# Mutating a minibinder against a PTS transporter subunit IIB

The target is the PTS mannose/fructose/sorbose transporter subunit IIB from Bacillota.

Target sequence: MTGEKRMKNIKLIRVDDRLIHGQVVTSWITQTGSKKIIIIDDELYENEFLKDVFAAAAPRGIPVEVAKVDQAVQEWKLNEFNGEQVLILLKKVDVLKRLYEQGLHFDSVQIGGLASGPERKPVVKAIGLSEQDAIDLNFLSEYGVNVYFQSMPGEKEISLETVLGKHFKHIKKN

Starting binder sequence: GLTRKERIEARIKQLHKNIETVKNILDFLDYLVTQKEARAKRLGGPTKEDLEDIIAYKKLMKFGKKQIKLWKKEIKELQ

This is the structural model for those sequences.
């Protein structure tokens, strides 16, 4: 029994630069059976008003906790978020790497939304990656993390290997 | 380090991001209120849960609009 259900209480780790918006998070809460949202963002942690705004955008009955990176790692190491069924939301890819390096080792991560722009070229619908994003995601993949792209439930998952092979061929050279 | 000018520019950029975030969420809450109120009219009144949500969302929208005004004022003062 020990260890058998570890990591299984983290139902989804999603990168979405808008965090909680529209029906997107509601759809993922329903799909995954998550009972709580944990947003990991150092800057948001310090802003009580924005925390209230994000909590209101969550579905009825779904609490939202905001934690700093080091706090989230400590809560995981202490008691695995009290065994609660959680959906973890991150705004940026670099937070994934920080969590992993500090000891929150996850098996899978979804890239759900990252706006394209001058530094982020589009790689799939609604998702852009910067050069540094691709490097960081490849780093996680080399440690065995399944990185995939999917905005909404029901869409096909697109693998990191496909995205890197099409848009960032130079990164997998070593 | 950052100069004073660079810190001011970073603050302005962060304030614009905060304003956009709050506007988008308040628009979503307004949509939810509209849907709940339309349903209540069709059914002869709101459910208890919908009424609680409408009240809470309208209160947060009022505070959010006030906060946006304060952030816009701060942007003007920093410019």
């Amino acid at each position: 029994m020990t260890g058998e259900k570890r990591m299984k209480n983290i139902k989804l780790i999603r990168v979405d630069d808008r965090l909680i918006h529209g029906q997107v998070v509601t759809s993922w809460i329903t799909q995954t059976g998550s009972k709580k949202i944990i947003i990991i963002d150092d800057e948001l942690y310090e802003n009580e008003f924005l925390k209230d705004v994000f909590a209101a955008a969550a579905p009825r009955g779904i609490p939202v906790e905001v934690a700093k990176v080091d706090q989230a790692v400590q809560e995981w190491k202490l008691n695995e978020f009290n065994g609660e069924q959680v959906l973890i939301l991150l705004k940026k890819v670099d937070v994934l790497k920080r969590l992993y390096e500090q000891g929150l080792h996850f098996d899978s991560v979804q890239i759900g939304g990252l706006a394209s722009g001058p530094e982020r070229k589009p790689v799939v619908k609604a998702i852009g990656l910067s050069e540094q994003d691709a490097i960081d995601l490849n780093f996680l993949s080399e440690y065995g993390v399944n990185v995939y792209f999917q905005s909404m439930p029901g869409e096909k998952e697109i693998s990191l290997e496909t995205v890197l092979g099409k848009h960032f061929k130079h990164i997998k050279k070593n | 380090g950052l100069t004073r000018k660079e810190r001011i520019e970073a603050r302005i950029k962060q304030l614009h991001k905060n304003i956009e975030t709050v506007k988008n969420i308040l628009d979503f809450l307004d949509y939810l209120v509209t849907q709940k109120e339309a349903r209540a009219k069709r059914l002869g009144g709101p459910t208890k849960e919908d009424l609680e949500d409408i009240i809470a969302y309208k209160k947060l929208m009022k505070f959010g609009k006030k906060q946006i005004k304060l952030w816009k004022k701060e942007i003007k003062e920093l410019q």

All structures and binding outcomes here are computed predictions rather than experimental measurements.

## 1. I25->Y/E49->W

The double mutation I25->Y/E49->W gives a large predicted loss against the starting sequence, which remains the parent. In that parent, binder I25 on helix 1 rests against target V53, F54 and A57, while binder E49 on helix 2 lies against target R60 and forms a backbone hydrogen bond to it. The mutant cannot be placed reliably on the target. Tyrosine may be too bulky for the hydrophobic site, but the two mutations cannot be judged separately.

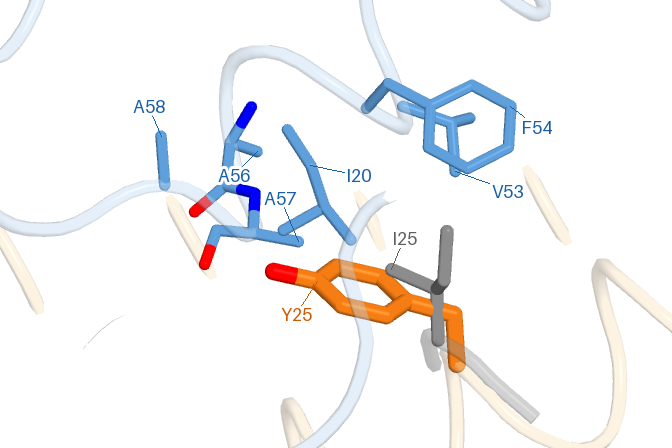
I25->Y overlaid on the parent's pose, with the old side chain gray, the new one orange, and target residues including V53, F54 and A57 blue. Dashes in these pictures mark polar contacts in a single prediction; only those that persist from model to model count as bonds in the text.

## 2. L32->Q/E49->S/Y57->F

The design L32->Q/E49->S/Y57->F is inferior by the score and is set aside. On helix 1, binder position 32 loses its faint contact with target Q23. On helix 2, serine at 49 only grazes target R60, while phenylalanine at 57 sits more closely against target A56 than tyrosine does. The diminished contact with the arginine is a plausible cost, although it is not isolated.

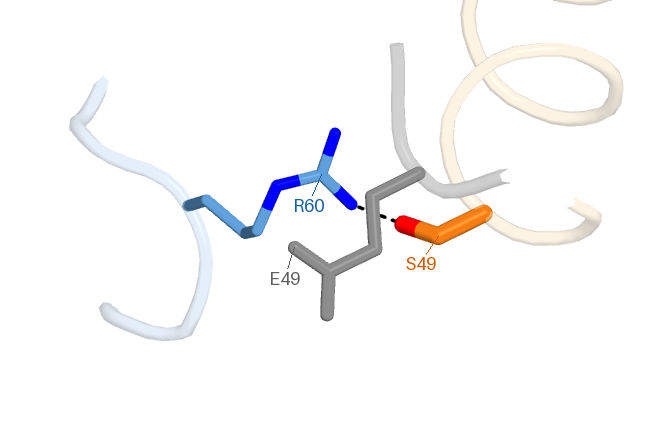
E49->S beside target R60.

## 3. V22->L

V22->L, on helix 1, produces a predicted loss and is not kept. Leucine retains valine's contact with target F49 and also reaches target L50. Elsewhere, however, binder L60 parts from target V53, and binder W71 from target F49. The longer side chain may prop helix 2 away from the surface, so that a local addition costs packing nearby.

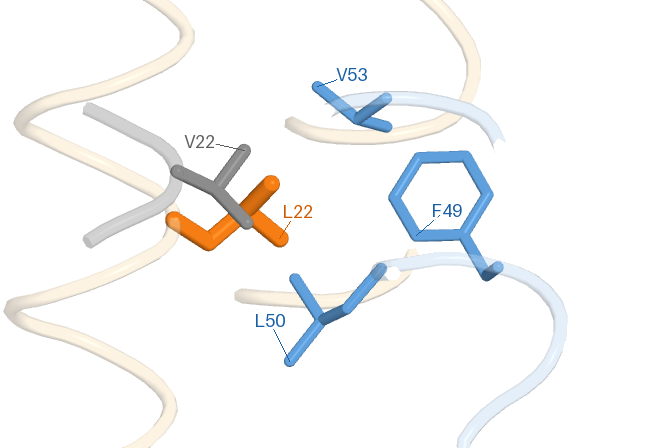
V22->L with target F49, L50 and V53.

## 4. L60->F/G64->A/Q67->M

With L60->F/G64->A/Q67->M, all on helix 2, the design is superior by the score and becomes the parent sequence. Leucine at binder position 60 meets target V53, whereas phenylalanine spreads across target F49, D52, V53 and A56. Alanine at 64, like glycine, only brushes target F49, and methionine at 67 keeps glutamine's packing against that ring. Binder V22 moves from target F49 to V53, and binder E49 loses its backbone hydrogen bond to target R60.

More nonpolar surface probably suits this hydrophobic target helix, and alanine generally favors helices more than glycine does. No single mutation can take the credit.

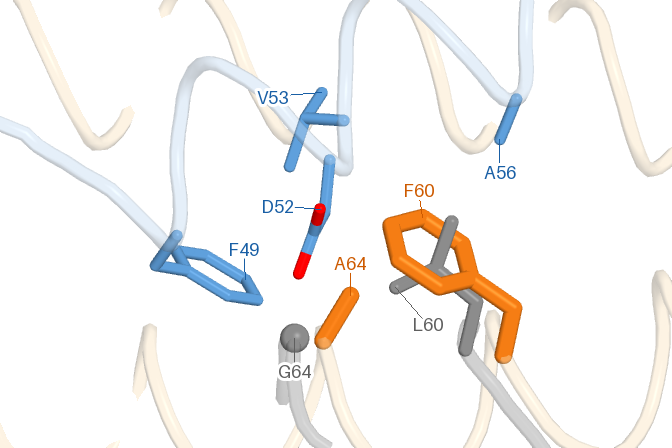
L60->F/G64->A with target F49, D52, V53 and A56.

## 5. A64->L

A64->L, on helix 2, brings a large predicted gain and is carried forward. Alanine scarcely reaches target F49, but leucine settles against target V53, and the binder shifts its pose. Binder K17 now forms a salt bridge with target E43, binder T21 meets target L50, and binder N24 meets target R18. In exchange, binder V22 leaves target V53, and binder F28 leaves target G22 and Q23.

Leucine appears to fill a hydrophobic gap that alanine cannot span. Some of the benefit may come indirectly, through the reseating of helix 1.

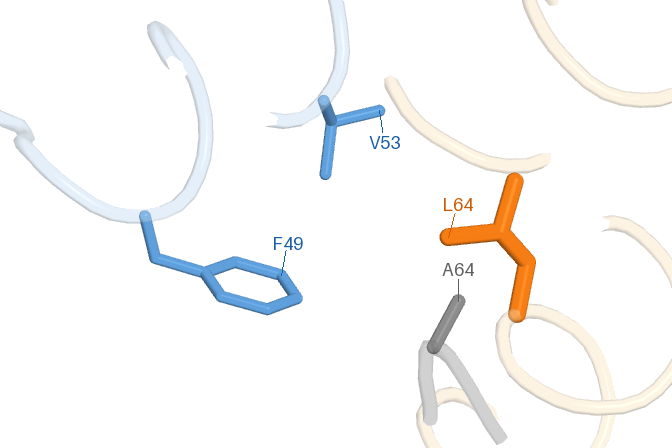
A64->L with target F49 and V53.

## 6. D27->V/Y57->K

The pair D27->V/Y57->K is far inferior by the score, so the parent sequence stands. Binder position 27, on helix 1, skims target G22 with either side chain. On helix 2, binder Y57 hydrogen bonds to the backbone of target A58, which lysine hardly touches. Binder E49 also stops packing against target R60, and binder K36 comes close to that like-charged arginine. The missing hydrogen bond and the repulsion could both contribute.

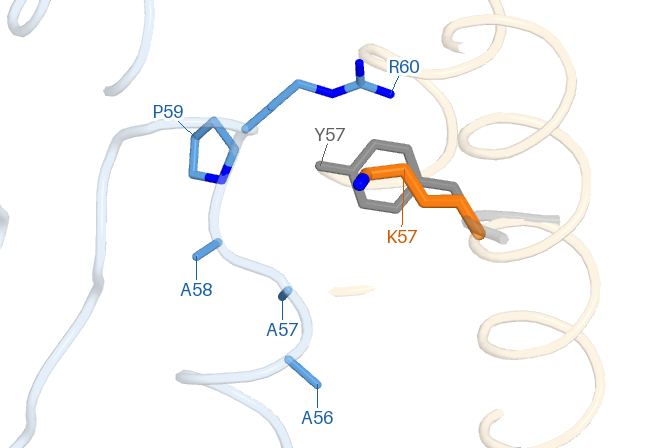
Y57->K beside the target segment from A56 to R60.

## 7. A10->K/L32->Q

A10->K/L32->Q, both on helix 1, leaves the score essentially unchanged and is not adopted. Binder position 10 has no persistent target contact before or after. At 32, leucine's packing against target P59 gives way to a glancing contact with target T26. Binder Y31 gains a hydrogen bond to target Q23, binder F28 loses target T26, and the salt bridge to target R60 passes from binder E49 to E52. These exchanges may roughly cancel.

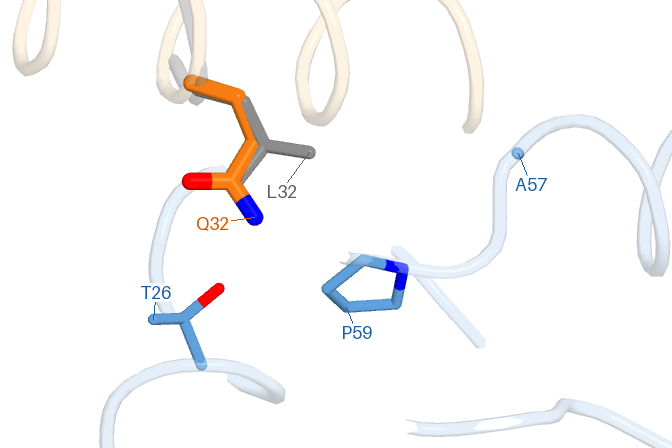
L32->Q with target T26, A57 and P59.

## 8. F28->L

The single mutation F28->L causes a large predicted loss and is discarded. From helix 1, the phenylalanine ring contacts target I20, H21, V25, T26 and P59, linking two separate stretches of the target chain. Leucine retains only target I20. Since both side chains are nonpolar, the site seems to require the ring's size and flat shape as well as its hydrophobicity.

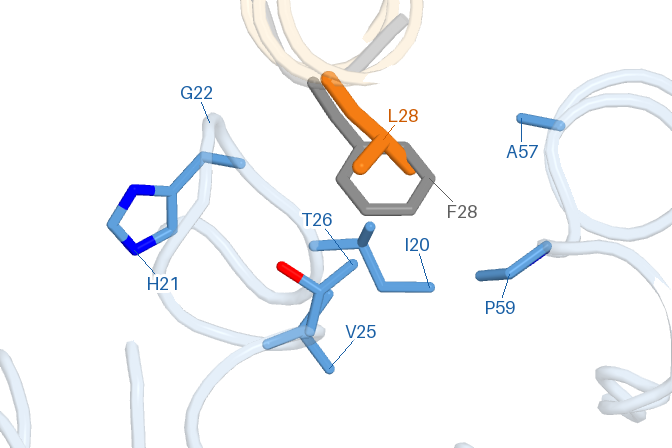
F28->L among target I20, H21, V25, T26 and P59.

## 9. F28->N/Y31->W/F60->L

Combining F28->N/Y31->W/F60->L makes the design far inferior by the score, and the parent sequence is retained. Asparagine at binder position 28 touches target I20 and H21 and hydrogen bonds to the backbone of target A57, but gives up target V25, T26 and P59. Tryptophan at 31, a turn along helix 1, covers target G22, Q23 and T26 as tyrosine does. On helix 2, leucine at 60 keeps target A56 but loses V53 and A57. Given design 8, removal of the ring at 28 is the likeliest cause.

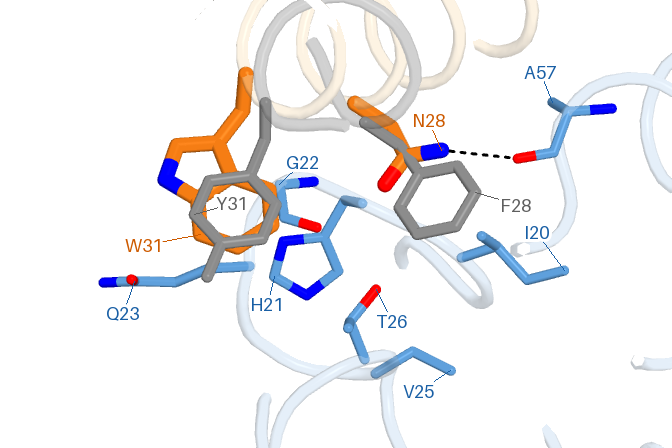
F28->N/Y31->W with target I20, H21, G22, Q23, T26 and A57.

## 10. D53->Y

For D53->Y, on helix 2, the result is a predicted loss, and aspartate stays. Binder D53 forms a salt bridge with target R60. Tyrosine lies against the same arginine but carries no charge, which suggests that packing alone does not replace the electrostatic pairing here.

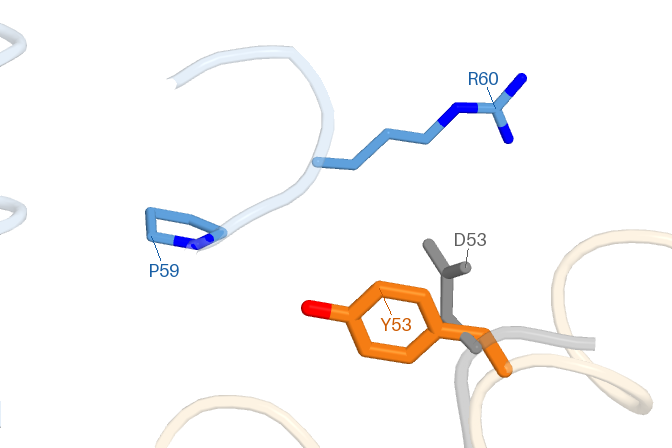
D53->Y with target P59 and R60.

## 11. A56->K/F60->L

A56->K/F60->L, both on helix 2, yields a predicted gain and becomes the parent sequence. Binder position 56 makes no lasting target contact as alanine or lysine. Leucine at 60 keeps target A56 and A57 while releasing target V53. Around target R60, binder E52 takes over a salt bridge from binder E49, and binder D53 adds packing.

Contacts at the mutated positions do not explain the gain, though the rearrangement around the arginine might. Evidently the phenylalanine introduced in design 4 is dispensable in this setting.

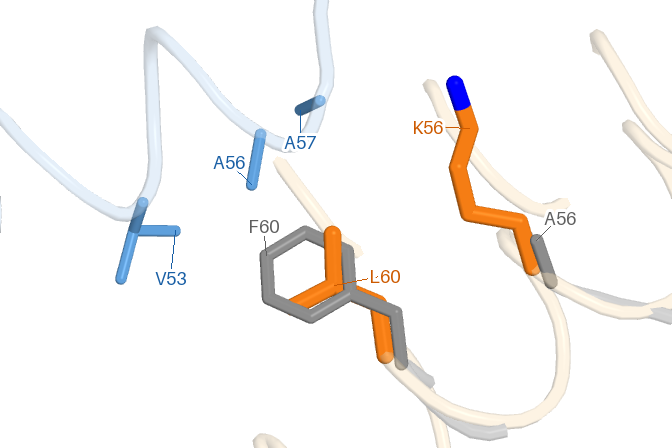
A56->K/F60->L in the binder, with target V53, A56 and A57.

## 12. V22->A/I25->K/L64->K

From V22->A/I25->K/L64->K comes a large predicted loss, and none of the mutations is kept. In the parent sequence, binder V22 only grazes target L50, but binder I25 rests on target V53 and F54, and binder L64 meets target V53 from the other helix. The mutant has no dependable pose. Driving two charged lysines into this hydrophobic patch is the probable reason.

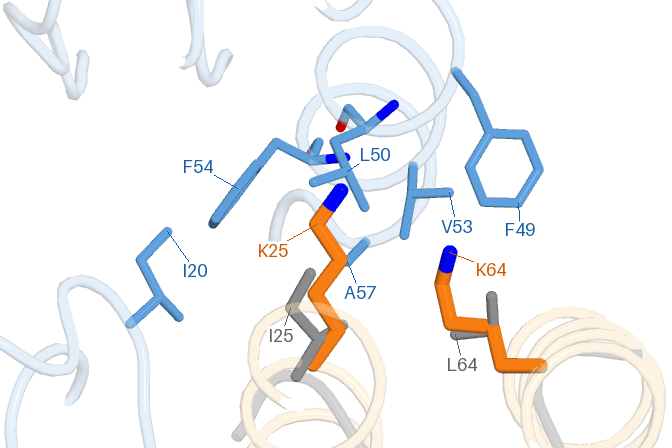
I25->K/L64->K overlaid on the parent's pose, near target F49, L50, V53 and F54.

## 13. N24->F/F28->I

The helix 1 design N24->F/F28->I is far inferior by the score and is dropped. In the parent sequence, binder N24 lies against target R18 and H21, and binder F28 against target I20, H21, V25 and P59. No trustworthy arrangement emerges for the mutant. Isoleucine probably fails to replace the ring at 28, and phenylalanine at 24 may add crowding.

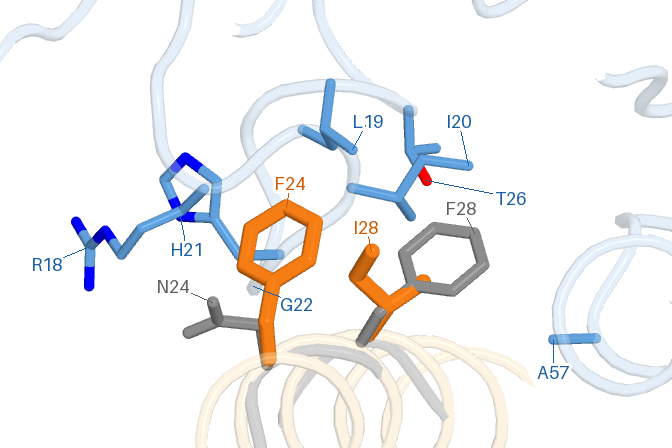
N24->F/F28->I overlaid on the parent's pose, near target R18, I20, H21 and T26.

## 14. D27->Y/E49->Y/Y57->H

D27->Y/E49->Y/Y57->H registers a predicted loss, leaving the parent sequence in place. Binder D27 and Y57 hydrogen bond to the target backbone at G22 and A58, respectively, and their replacements make only light contact there. Tyrosine at 49 still lies against target R60. The loss of these hydrogen bonds, which depend on side chain length and geometry, is a reasonable explanation, though their shares are unknown.

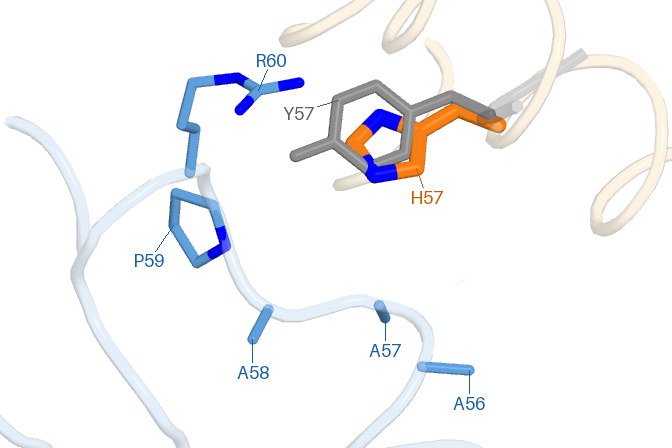
Y57->H beside the target segment from A56 to R60.

## 15. E52->S

With E52->S, on helix 2, the design is about level by the score, and the parent sequence is kept. Glutamate forms a salt bridge with target R60, which serine scarcely reaches. This bridge appears expendable, perhaps because binder D53 already pairs with the same arginine.

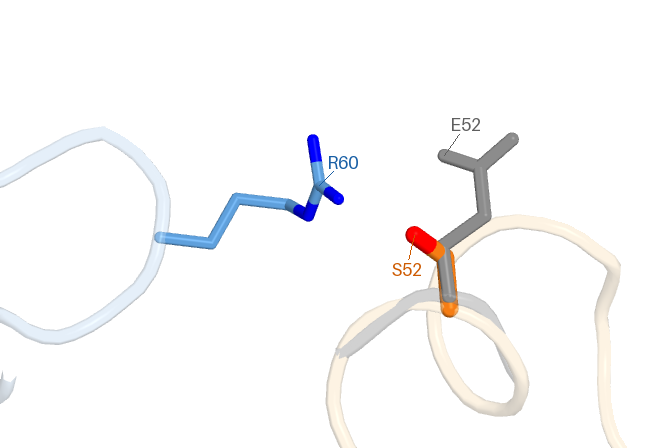
E52->S beside target R60.

## 16. F28->E/Y31->R

F28->E/Y31->R, on helix 1, leads to a large predicted loss and is rejected. Glutamate at 28 keeps only target H21 among the ring's partners. Arginine at 31 finds no stable contact, whereas tyrosine covers target G22, Q23 and T26. Binder N24 also loses target H21, binder D27 its hydrogen bond to target G22, and binder D53 its packing against target R60. Charged side chains seem to be poor substitutes for these aromatic rings.

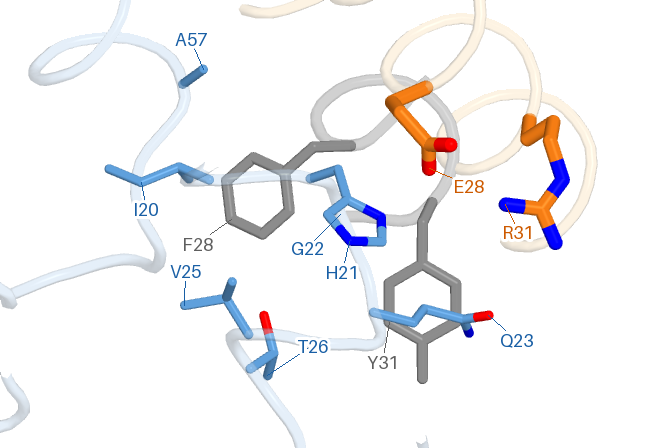
F28->E/Y31->R with target I20, H21, G22, Q23, V25 and T26.

## What the predictions favor

The best overall is design 11, which is far superior to the start by the score and has a confidently predicted interface. Its net mutations are A56->K/G64->L/Q67->M, position 60 having returned to leucine.

Final binder sequence: GLTRKERIEARIKQLHKNIETVKNILDFLDYLVTQKEARAKRLGGPTKEDLEDIIKYKKLMKFLKKMIKLWKKEIKELQ

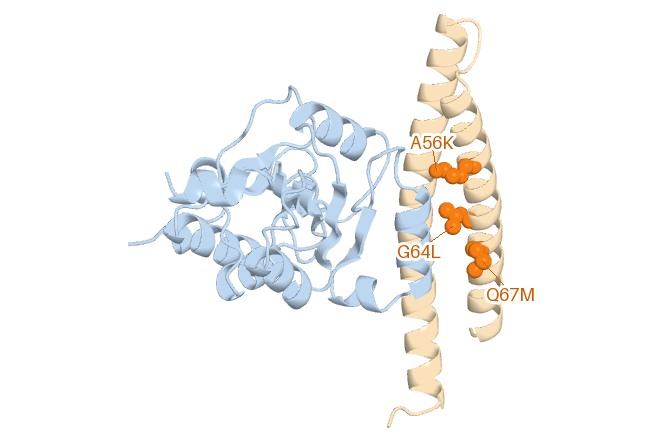
The final complex, with the target pale blue, the binder pale orange, and side chains that differ from the start as orange spheres.

The predictions favor a nonpolar face against the target helix bearing F49, L50, V53, F54, A56 and A57. Binder I25, L29, L60, F63, L64, M67 and W71 supply it, assisted by T21. Leucine at 64 has the clearest support, since it gives a large predicted gain by itself. Against target I20, H21, V25 and P59, the preferred residue is phenylalanine at binder position 28: every design that replaces it suffers a large predicted loss. Binder Y31 extends this aromatic cover over target G22, Q23 and T26.

Polar contacts complete the modelled interface. Target R60 favors an acidic partner at binder position 53, while the charge at 52 appears optional. Binder D27 and Y57 hydrogen bond to the target backbone and seem worth keeping, although neither is mutated alone. Binder K17 and N18 pair with target E43 and N47, but their importance is untested.

The predictions argue against charges at binder positions 25 and 64, smaller or polar side chains at 28, and trading the salt bridge at 53 for aromatic packing. They also disfavor extra bulk at 22, where a new local contact comes at the expense of the neighboring helix.